The nanobody covered a largely helical surface of a hemerythrin-like domain-containing protein from Bacteroidota. Lysines lay toward one side of this surface and glutamates toward the other, with leucines between them.

Target sequence: MNRTPIRRHPSLVALSKDHHFGLLLCWKIRTGFNRGISPGRMQNYVQYYFSEHLFDHFAWEERMVFTLLDEQDPLIKKALSQHRKLRKLYNQLESKPEKCEVSLGLIEELLENHIRFEERELFNHIQEVCSEAALDKLGNEINNEHISFKDEWNDVFWDKKK

Starting nanobody sequence: EVQLVESGGGLVQAGGSLRLSCAASGSTSSMDLSRWYRQAPGKQRELVASIFEGVNPRYVDSVKGRFTISRDNAENTLYLQMNSLKPEDTAVYYCWDYSEDGDDEVYWGQGTQVTVSS

The predicted pose of the binder on its target:
């Protein structure tokens, strides 16, 4: 059963599309390390991505999605813990510049695992236990408020030609 | 605070197996993200495998299918099962741990020698 395709409920599709950009960020960081790209170039992009997109995505999830379940739900606690850890690692990019490479690697690995957890466990659980009315209400709020990420970054250090 | 002690290294024939262990000790558990690194003579230290919170292992391509990283949470011990060993796997193997315990600390073990003879 663990490989049966699961259709994402329409109310969560926009957030799952955001997760694709998060996985792409993880790939860009790995590619940057593999190419020996200076940590500062990768840090600048990570800070751009977090400030322009990821923090809003986290805030939206915390306000509108995680509140569909009991705050003591183990899946919600785990998601919130991972959000806190990612915020802390982001802050360390500036506060501990000598650890930039370590912080970037931890961000990449934690973010990818966090996205997998949300897609494979948390969102699947929400789809299974929440009422259709609650999910429809969520979908209407996403349609009215959610803004898709537009990546306008110029230093494409992950591009093969660079 | 956290101390990492590797064991299980040694001399082994090509095609053989070894199991490395890394016991963590200290005032708090520190194995949120755990890794094995290795360093061959004259080379830079390289990542071999990682595991996050006891799940989702990753491997460098050269060891995929031959090495297995795992963690025993009850014993606070990280493992690297190494099968189908090759002379190219000869190196000092280091365990590595990152724990967010309020202080984002990185810990290294002292290393254990693995020598694979042809």
């Amino acid at each position: 059963m663990n490989r049966t395709p699961i259709r994402r409920h329409p109310s969560l599709v926009a957030l799952s599309k955001d997760h694709h950009f998060g996985l792409l960020l993880c790939w860009k960081i790995r590619t940057g390390f593999n190419r020996g790209i200076s940590p500062g170039r990768m840090q600048n992009y990570v800070q751009y991505y977090f400030s322009e997109h990821l923090f809003d995505h986290f805030a939206w999830e915390e306000r509108m999605v995680f509140t569909l379940l009991d705050e003591q739900d183990p899946l919600i606690k785990k998601a919130l813990s991972q959000h806190r850890k990612l915020r802390k690692l982001y802050n360390q990019l500036e506060s501990k510049p000598e650890k930039c490479e370590v912080s970037l690697g931890l961000i990449e690995e934690l973010l990818e695992n966090h996205i997998r957890f949300e897609e494979r466990e948390l969102f699947n659980h929400i789809q299974e236990v929440c009422s259709e009315a609650a999910l429809d209400k969520l979908g209407n709020e996403i349609n009215n408020e959610h803004i898709s990420f537009k990546d306008e970054w110029n230093d494409v250090f992950w591009d093969k030609k660079k | 605070e956290v101390q990492l002690v590797e064991s299980g290294g040694g001399l082994v024939q090509a095609g053989g197996s070894l199991r490395l262990s890394c016991a963590a000790s200290g005032s708090t558990s520190s194995m949120d993200l755990s890794r094995w690194y290795r360093q061959a003579p004259g080379k830079q230290r390289e990542l071999v495998a990682s595991i996050f919170e006891g799940v989702n292992p990753r491997y460098v391509d050269s060891v995929k299918g031959r090495f297995t990283i795992s963690r025993d949470n009850a014993e606070n011990t990280l493992y690297l099962q190494m099968n189908s060993l090759k002379p190219e796997d000869t190196a000092v193997y280091y365990c590595w741990d990152y724990s967010e315990d309020g202080d984002d600390e990185v810990y290294w073990g002292q290393g254990t020698q693995v020598t694979v003879s042809s």

Every structure and binding outcome described here was a computational prediction, and none came from an assay. Residues are numbered sequentially along each chain, not by an antibody scheme.

At the start, the binder's R35, S50 and R58 met target E109, its F52 and N56 met target N113, and its Y98 rested on target L89 and L106. Binder D32 and E100 paired with target lysines. Each trial altered the parent sequence, the best design so far, which gave way only to a variant predicted to bind better.

## Trial 1: An asparagine in CDR2

N56I replaced a binder amide that lay against target N113 and hydrogen-bonded to it. As a result, predicted affinity decreased. The variant could not be placed reliably on the target. Isoleucine is similar in size, but its side chain cannot hydrogen-bond, so the polar pairing probably mattered.

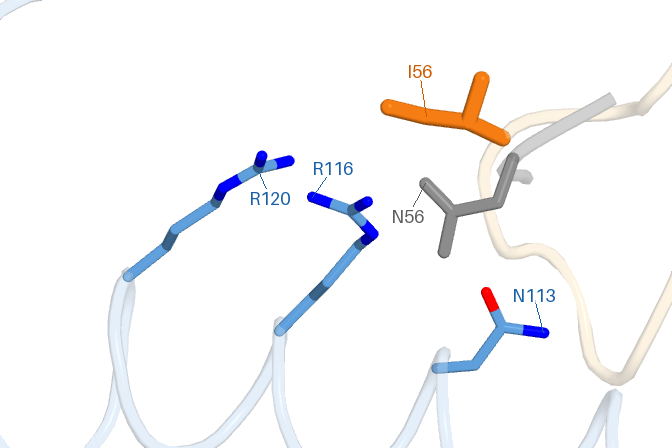
N56I near target N113, R116 and R120, with the old side chain gray, the new one orange and target residues blue. In every panel, a dashed line is a polar contact in that particular model; the discussion ignores those that don't recur across predictions.

## Trial 2: CDR2 and the CDR3 loop

In F52L+E100D+G102D+D104S, binder F52 had touched target L110 and N113, and E100 target K85 and K88; G102 and D104 had no lasting partners. The predicted interaction was essentially undisturbed, and the parent stayed. Leucine kept the phenylalanine's contacts, while D100 and S104 hydrogen-bonded to target K88. New CDR3 contacts with target K96, K99 and V102 may have offset the lost salt bridge to K88.

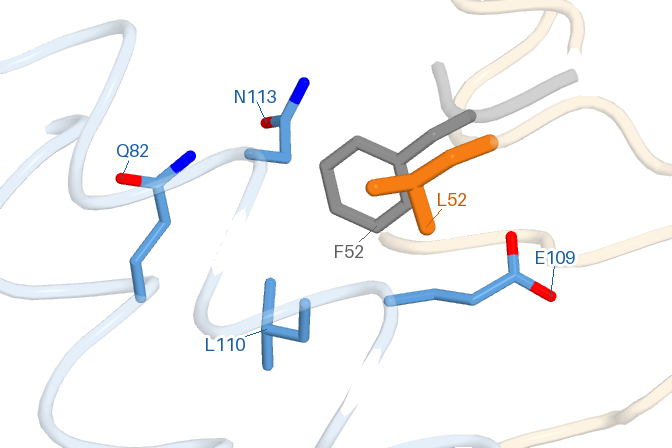
F52L beside target Q82, E109, L110 and N113.

## Trial 3: Polar replacements in CDR1

D32E+L33N+R35Q altered the binder's salt bridges from D32 to target K85 and from R35 to target E109, along with L33's contact with E109. The variant was predicted to bind worse and was dropped. No dependable complex emerged. Neutral glutamine cannot balance a glutamate's charge, a plausible but unisolated cause.

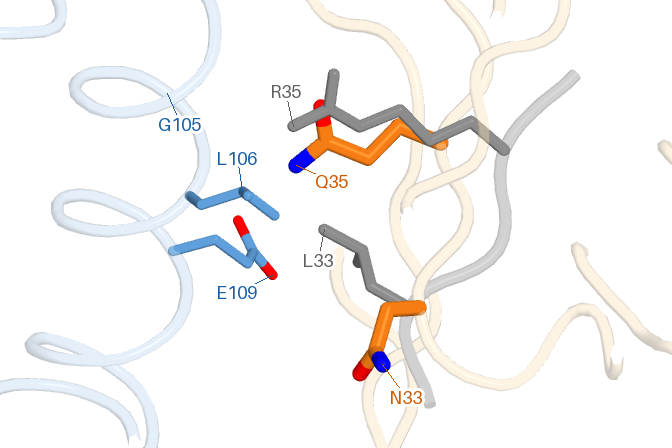
R35Q and L33N near target G105, L106 and E109.

## Trial 4: Around target E109

L33V+R35L+S50I changed binder residues that met target E109 through close contact, a salt bridge and a hydrogen bond, respectively. Set against the parent, predicted affinity came out behind. The binding position became uncertain. Surrounding a carboxylate with hydrocarbon probably deprived it of water without supplying polar partners.

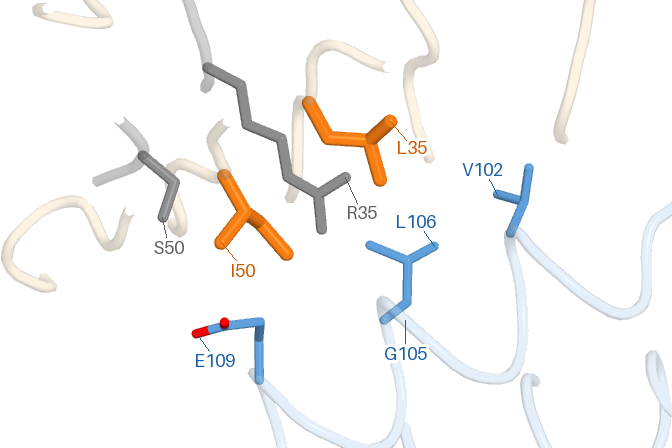
S50I and R35L near target V102, G105, L106 and E109.

## Trial 5: Position 101

D101N removed a charge from a binder CDR3 residue with no persistent target contact. Predicted binding improved, and the variant became the parent sequence. The asparagine had no persistent partner either, so contacts did not explain the gain. Less repulsion within this very acidic loop was one possibility.

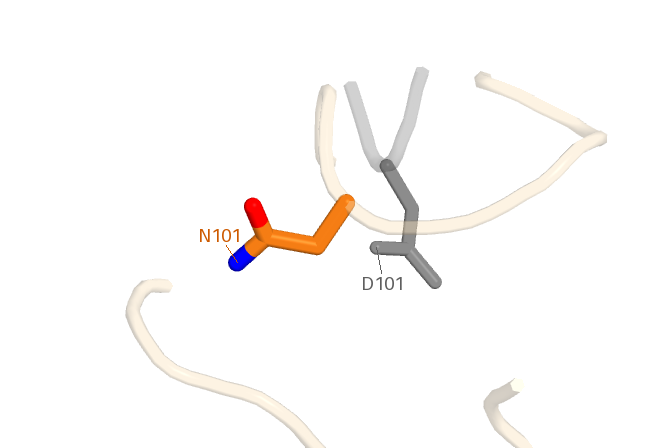
D101N, with no target residue near enough to draw.

## Trial 6: Exchanging aromatic residues

In F52Y+E53Y+Y98R, binder F52 had touched target L110 and N113, E53 had paired with target K78, and Y98 had rested on target L106. As a result of the replacements, predicted affinity fell sharply. No reliable arrangement was found. Likely liabilities included the loss of an acid facing lysines and the arrival of a charge beside a leucine.

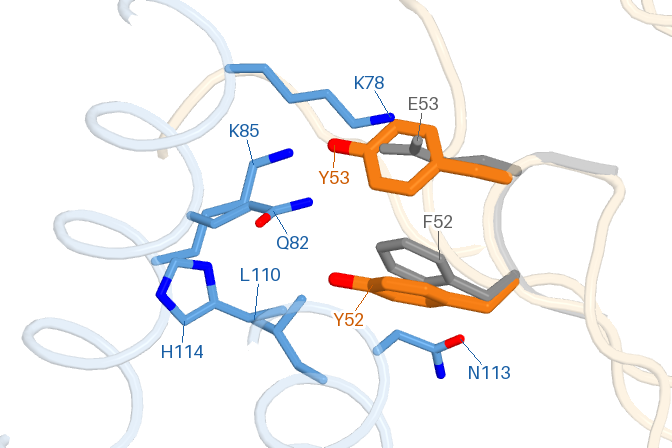
F52Y and E53Y, laid onto the earlier design's pose, near target K78, K85, L110 and N113.

## Trial 7: Position 52

F52L alone shrank the binder side chain lying against target L110 and N113. Due to this replacement, the predicted interaction was undermined. Leucine retained those neighbours, but binder D32 lost its salt bridge to target K85, and binder E53 switched from target K78 to K85. The cost may have lain in this rearrangement, despite new nonpolar contacts with target V102 and L106.

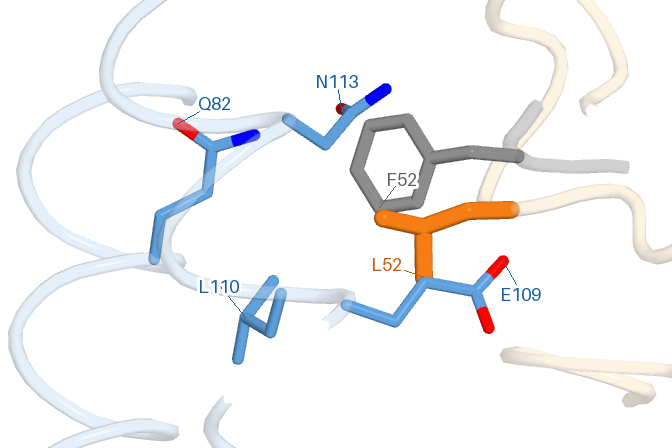
F52L with target Q82, E109, L110 and N113.

## Trial 8: Charged residues in CDR1 and CDR3

D32Y+R35Y+E100Q+E105L neutralized binder D32 and E100, both at target K85, R35 at target E109, and E105 at target K88 and Q92. The variant was predicted to bind far worse and was discarded. Its position on the target was unresolved, probably because charge pairing had been stripped from both sides of the site.

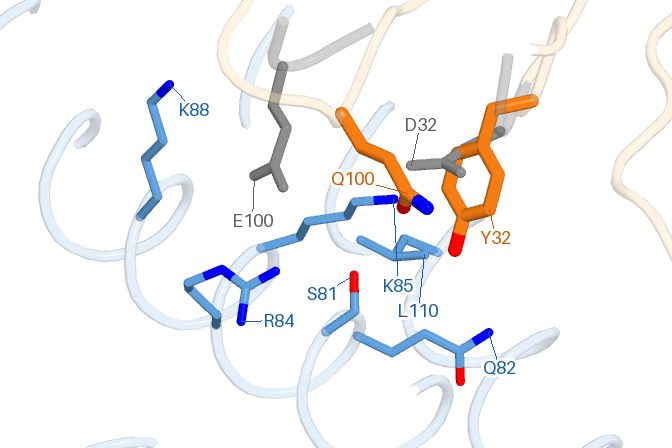
D32Y and E100Q, laid onto the earlier design's pose, near target Q82, K85 and K88.

## Trial 9: Position 102

G102D put an acid in place of a binder CDR3 glycine that had no regular target contact. Predicted affinity came out far behind the parent's. No trustworthy complex formed, and contacts offered no explanation. Glycine may have permitted a backbone turn this loop needed, although the different loop of trial 2 had accommodated the same replacement.

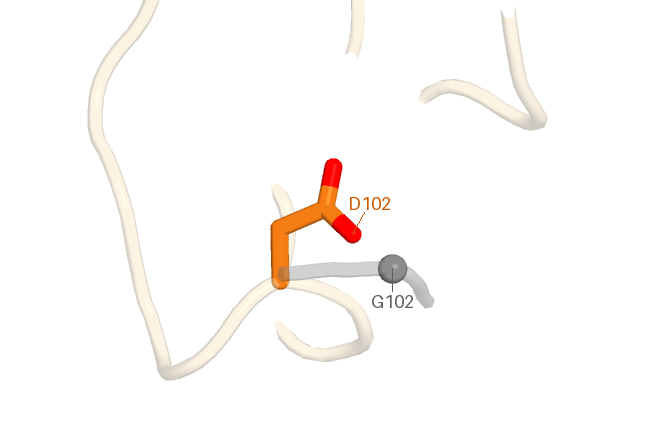
G102D, with no target residue within drawing range.

## Trial 10: Across the three loops

In D32L+F52L+E100D, binder D32 had formed a salt bridge with target K85, E100 had touched that lysine, and F52 had lain against target L110 and N113. Predicted binding improved, making this the parent sequence.

Binder L32 and L33 now reached target L106, L52 kept the earlier contacts, and D100 and E53 paired with target K85. Binder Y98 gained a hydrogen bond to target Q92. The lysine thus kept acidic partners while position 32 took up a nonpolar role. Since F52L alone had been unfavourable, the gain probably depended on its companions.

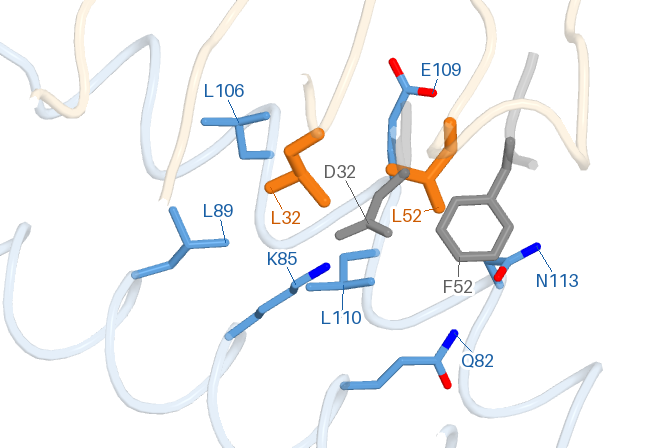
F52L and D32L among target K85, L89, L106, L110 and N113.

## Trial 11: Positions 28, 31, 104 and 105

In T28I+M31I+D104L+E105T, the binder's CDR1 residues had no lasting partners, whereas D104 had engaged target K88, K96 and K99, and E105 had paired with K99. As a result of these replacements, predicted affinity decreased steeply. The variant found no dependable placement. Leucine may have been poorly suited to a position surrounded by lysines.

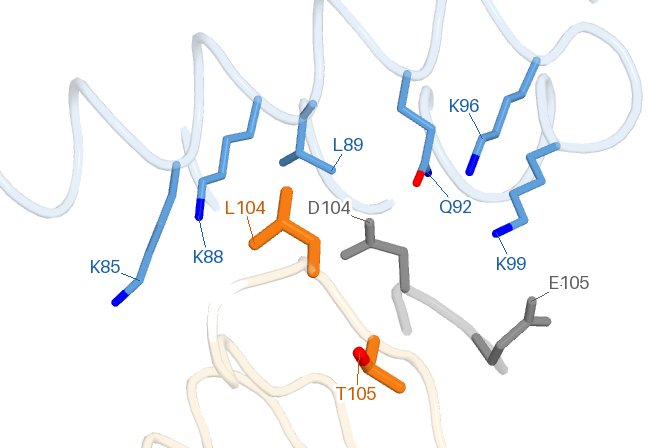
D104L and E105T near target K88, Q92, K96 and K99.

## Trial 12: CDR2 and position 104

S50F+L52I+R58N+D104N changed binder S50 at target E109, L52 at target L110 and N113, R58 at target E108, E109 and E112, and D104 at the target lysines. Due to these changes, the predicted interaction was severely undermined. No convincing complex remained. Phenylalanine probably crowded the serine's place, and asparagine could supply neither the reach nor the charge of R58.

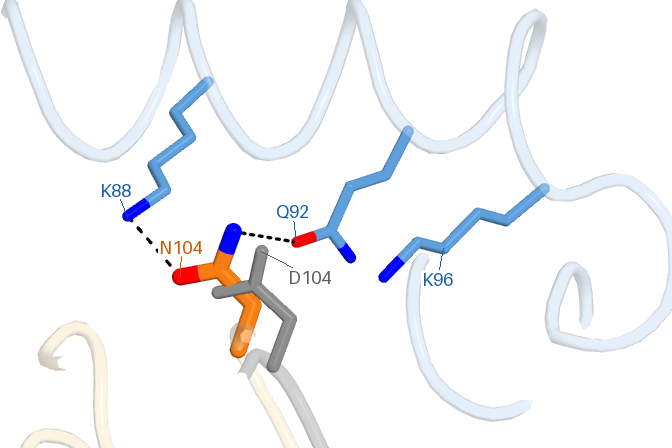
D104N near target K88, Q92 and K96.

## Trial 13: Around target L106

In L32Y+Y98S+E105D, binder L32 had touched target L106, Y98 had covered target V102 and L106 while hydrogen-bonding to Q92, and E105 had paired with target K99. The variant was rejected, with far worse predicted binding.

Y32 reached target K85 and L106, and D105 kept its salt bridge, but S98 only grazed L106. Binder E53 and D104 also lost salt bridges. Removing the ring at 98 probably left the target's nonpolar patch poorly covered.

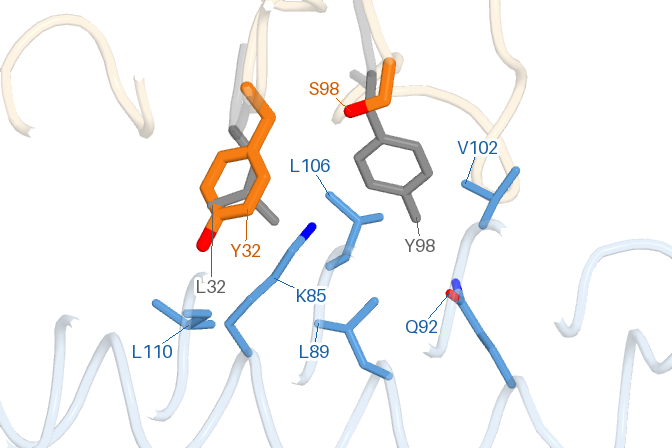
L32Y and Y98S beside target K85, L89, Q92, V102 and L106.

## Trial 14: The CDR3 acids and position 52

L52V+D100M+D104T+E105D altered binder L52 at target L110 and N113, D100 at target K85, D104 at target K88, K96 and K99, and E105 at K99. Against the parent, predicted affinity came out far behind.

V52 kept its neighbours and M100 lay along target K85, K88 and L89, but T104 disengaged and D105 scarcely reached the target. Binder R58 also lost its salt bridge to target E109. The methionine's nonpolar contact apparently could not make up for these losses.

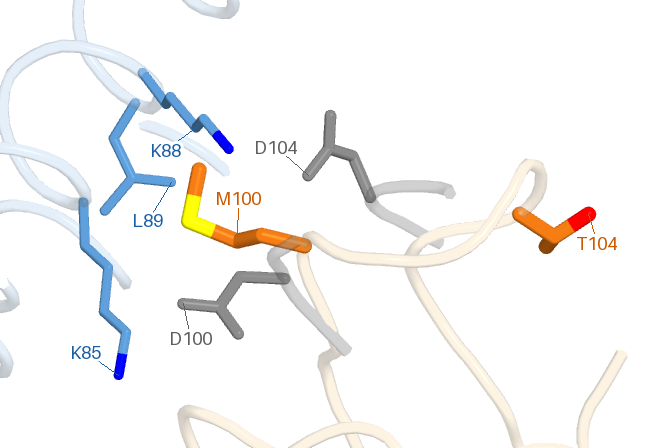
D104T and D100M near target K85, K88 and L89, with the old binder laid onto the new pose.

## Trial 15: Positions 30, 31, 104 and 105

In S30N+M31I+D104G+E105T, binder S30 and M31 had no steady partners, while D104 and E105 had formed salt bridges with the target's lysines. Predicted binding improved, and this variant became the parent sequence.

Those salt bridges disappeared, and N30, I31 and T105 stayed clear of the target. G104 kept a backbone hydrogen bond to target K99, and new ones linked binder G102 to target K88 and binder D103 to K99. Glycine may have let the loop settle closer. Trial 11 had shared M31I and E105T, which pointed to position 104 without isolating it.

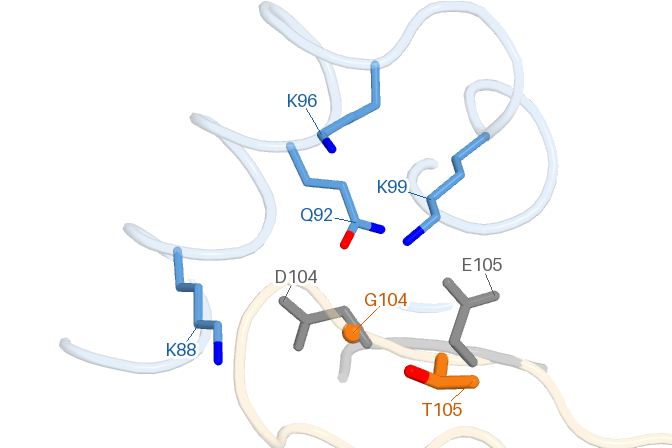
D104G and E105T near target K88, Q92, K96 and K99.

## Trial 16: Positions 32, 50, 58 and 98

L32F+S50T+R58I+Y98L changed binder L32 at target K85 and L106, S50 at target E109, R58 at the target glutamates, and Y98 at target L89, Q92, V102 and L106. As a result, predicted affinity dropped greatly. The complex could not be modelled with confidence. Losing the arginine's charge and the tyrosine's ring and hydroxyl probably weakened both the acidic and nonpolar parts of the site.

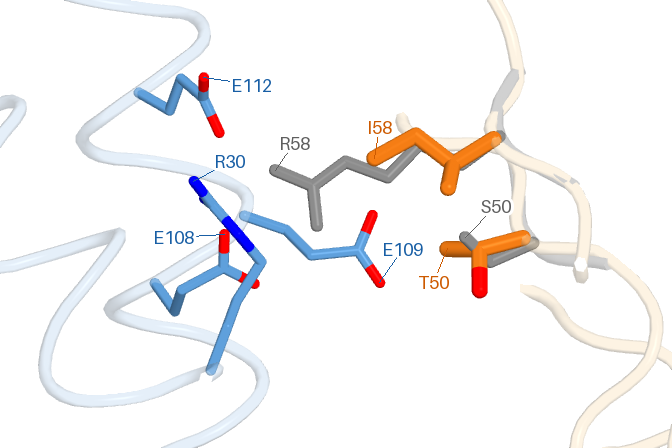
R58I and S50T, laid onto the earlier design's pose, near target R30, E108, E109 and E112.

## Trial 17: Positions 32, 50, 58 and 100

In L32Y+S50D+R58H+D100E, binder L32 had touched target K85 and L106, S50 and R58 had engaged the target glutamates, and D100 had paired with target K88. Due to the replacements, the predicted interaction was greatly weakened. No reliable binding mode appeared. Aspartate at 50 probably repelled target E109, while histidine, mostly uncharged at neutral pH, was a poor substitute for arginine.

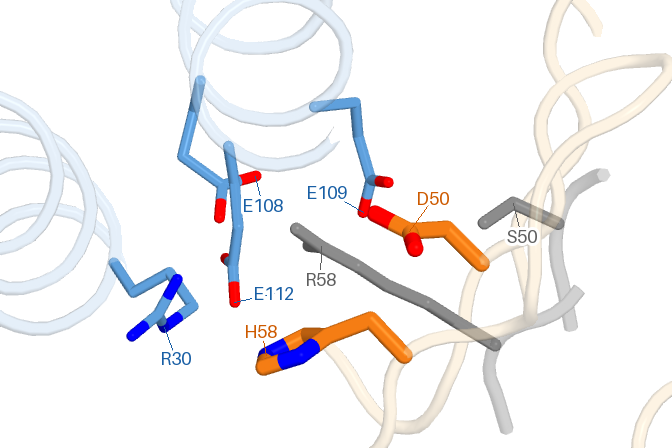
R58H and S50D near target R30, E108, E109 and E112.

## Trial 18: Positions 28, 33 and 57

In T28I+L33S+P57T, binder L33 had lain against target L106 and E109, while T28 and P57 had no persistent contacts. The variant was predicted to bind better and was kept.

S33 hydrogen-bonded to target E109, and I28 and T57 remained out of contact. Binder L52 now also touched E109, while R58 lost its salt bridge to it. A small hydroxyl plausibly suited the carboxylate better than leucine, though L33S was never tried alone.

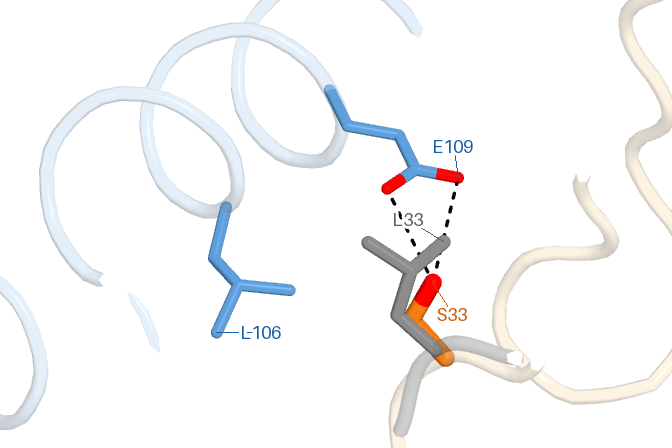
L33S beside target L106 and E109.

## What the target asks of a binder

The best design combined the replacements of trials 5, 10, 15 and 18. It was predicted to bind far better than the starting nanobody, with a confidently modelled interface.

Final nanobody sequence: EVQLVESGGGLVQAGGSLRLSCAASGSISNILSSRWYRQAPGKQRELVASILEGVNTRYVDSVKGRFTISRDNAENTLYLQMNSLKPEDTAVYYCWDYSDNGDGTVYWGQGTQVTVSS

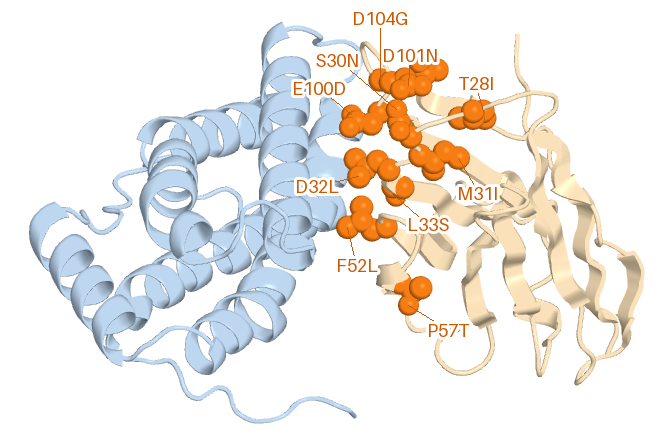
The final complex, with the target pale blue, the binder pale orange and side chains that differ from the start as orange spheres.

The predictions favoured polar and positive partners for the target's acidic patch: binder S33, R35 and S50 at target E109, and binder R58 at target E108 and E112. They also favoured binder N56 hydrogen-bonded to target N113, with L52 against target L110, although that leucine was accepted only alongside other replacements. Binder Y98 suited the nonpolar patch of target L89, V102 and L106, with its hydroxyl available to target Q92.

Toward the lysines, the predictions favoured binder E53 at target K85 and a CDR3 that met target K88 and K99 through backbone hydrogen bonds, with aspartate at 100 and glycine at 102 and 104. Not every salt bridge needed preserving.

The changes to avoid, judged mostly from combined replacements, were removing binder R35, R58, N56 or Y98, putting a larger or acidic residue at 50, an aromatic ring at 32, or anything bigger than serine in place of the aspartate at 104.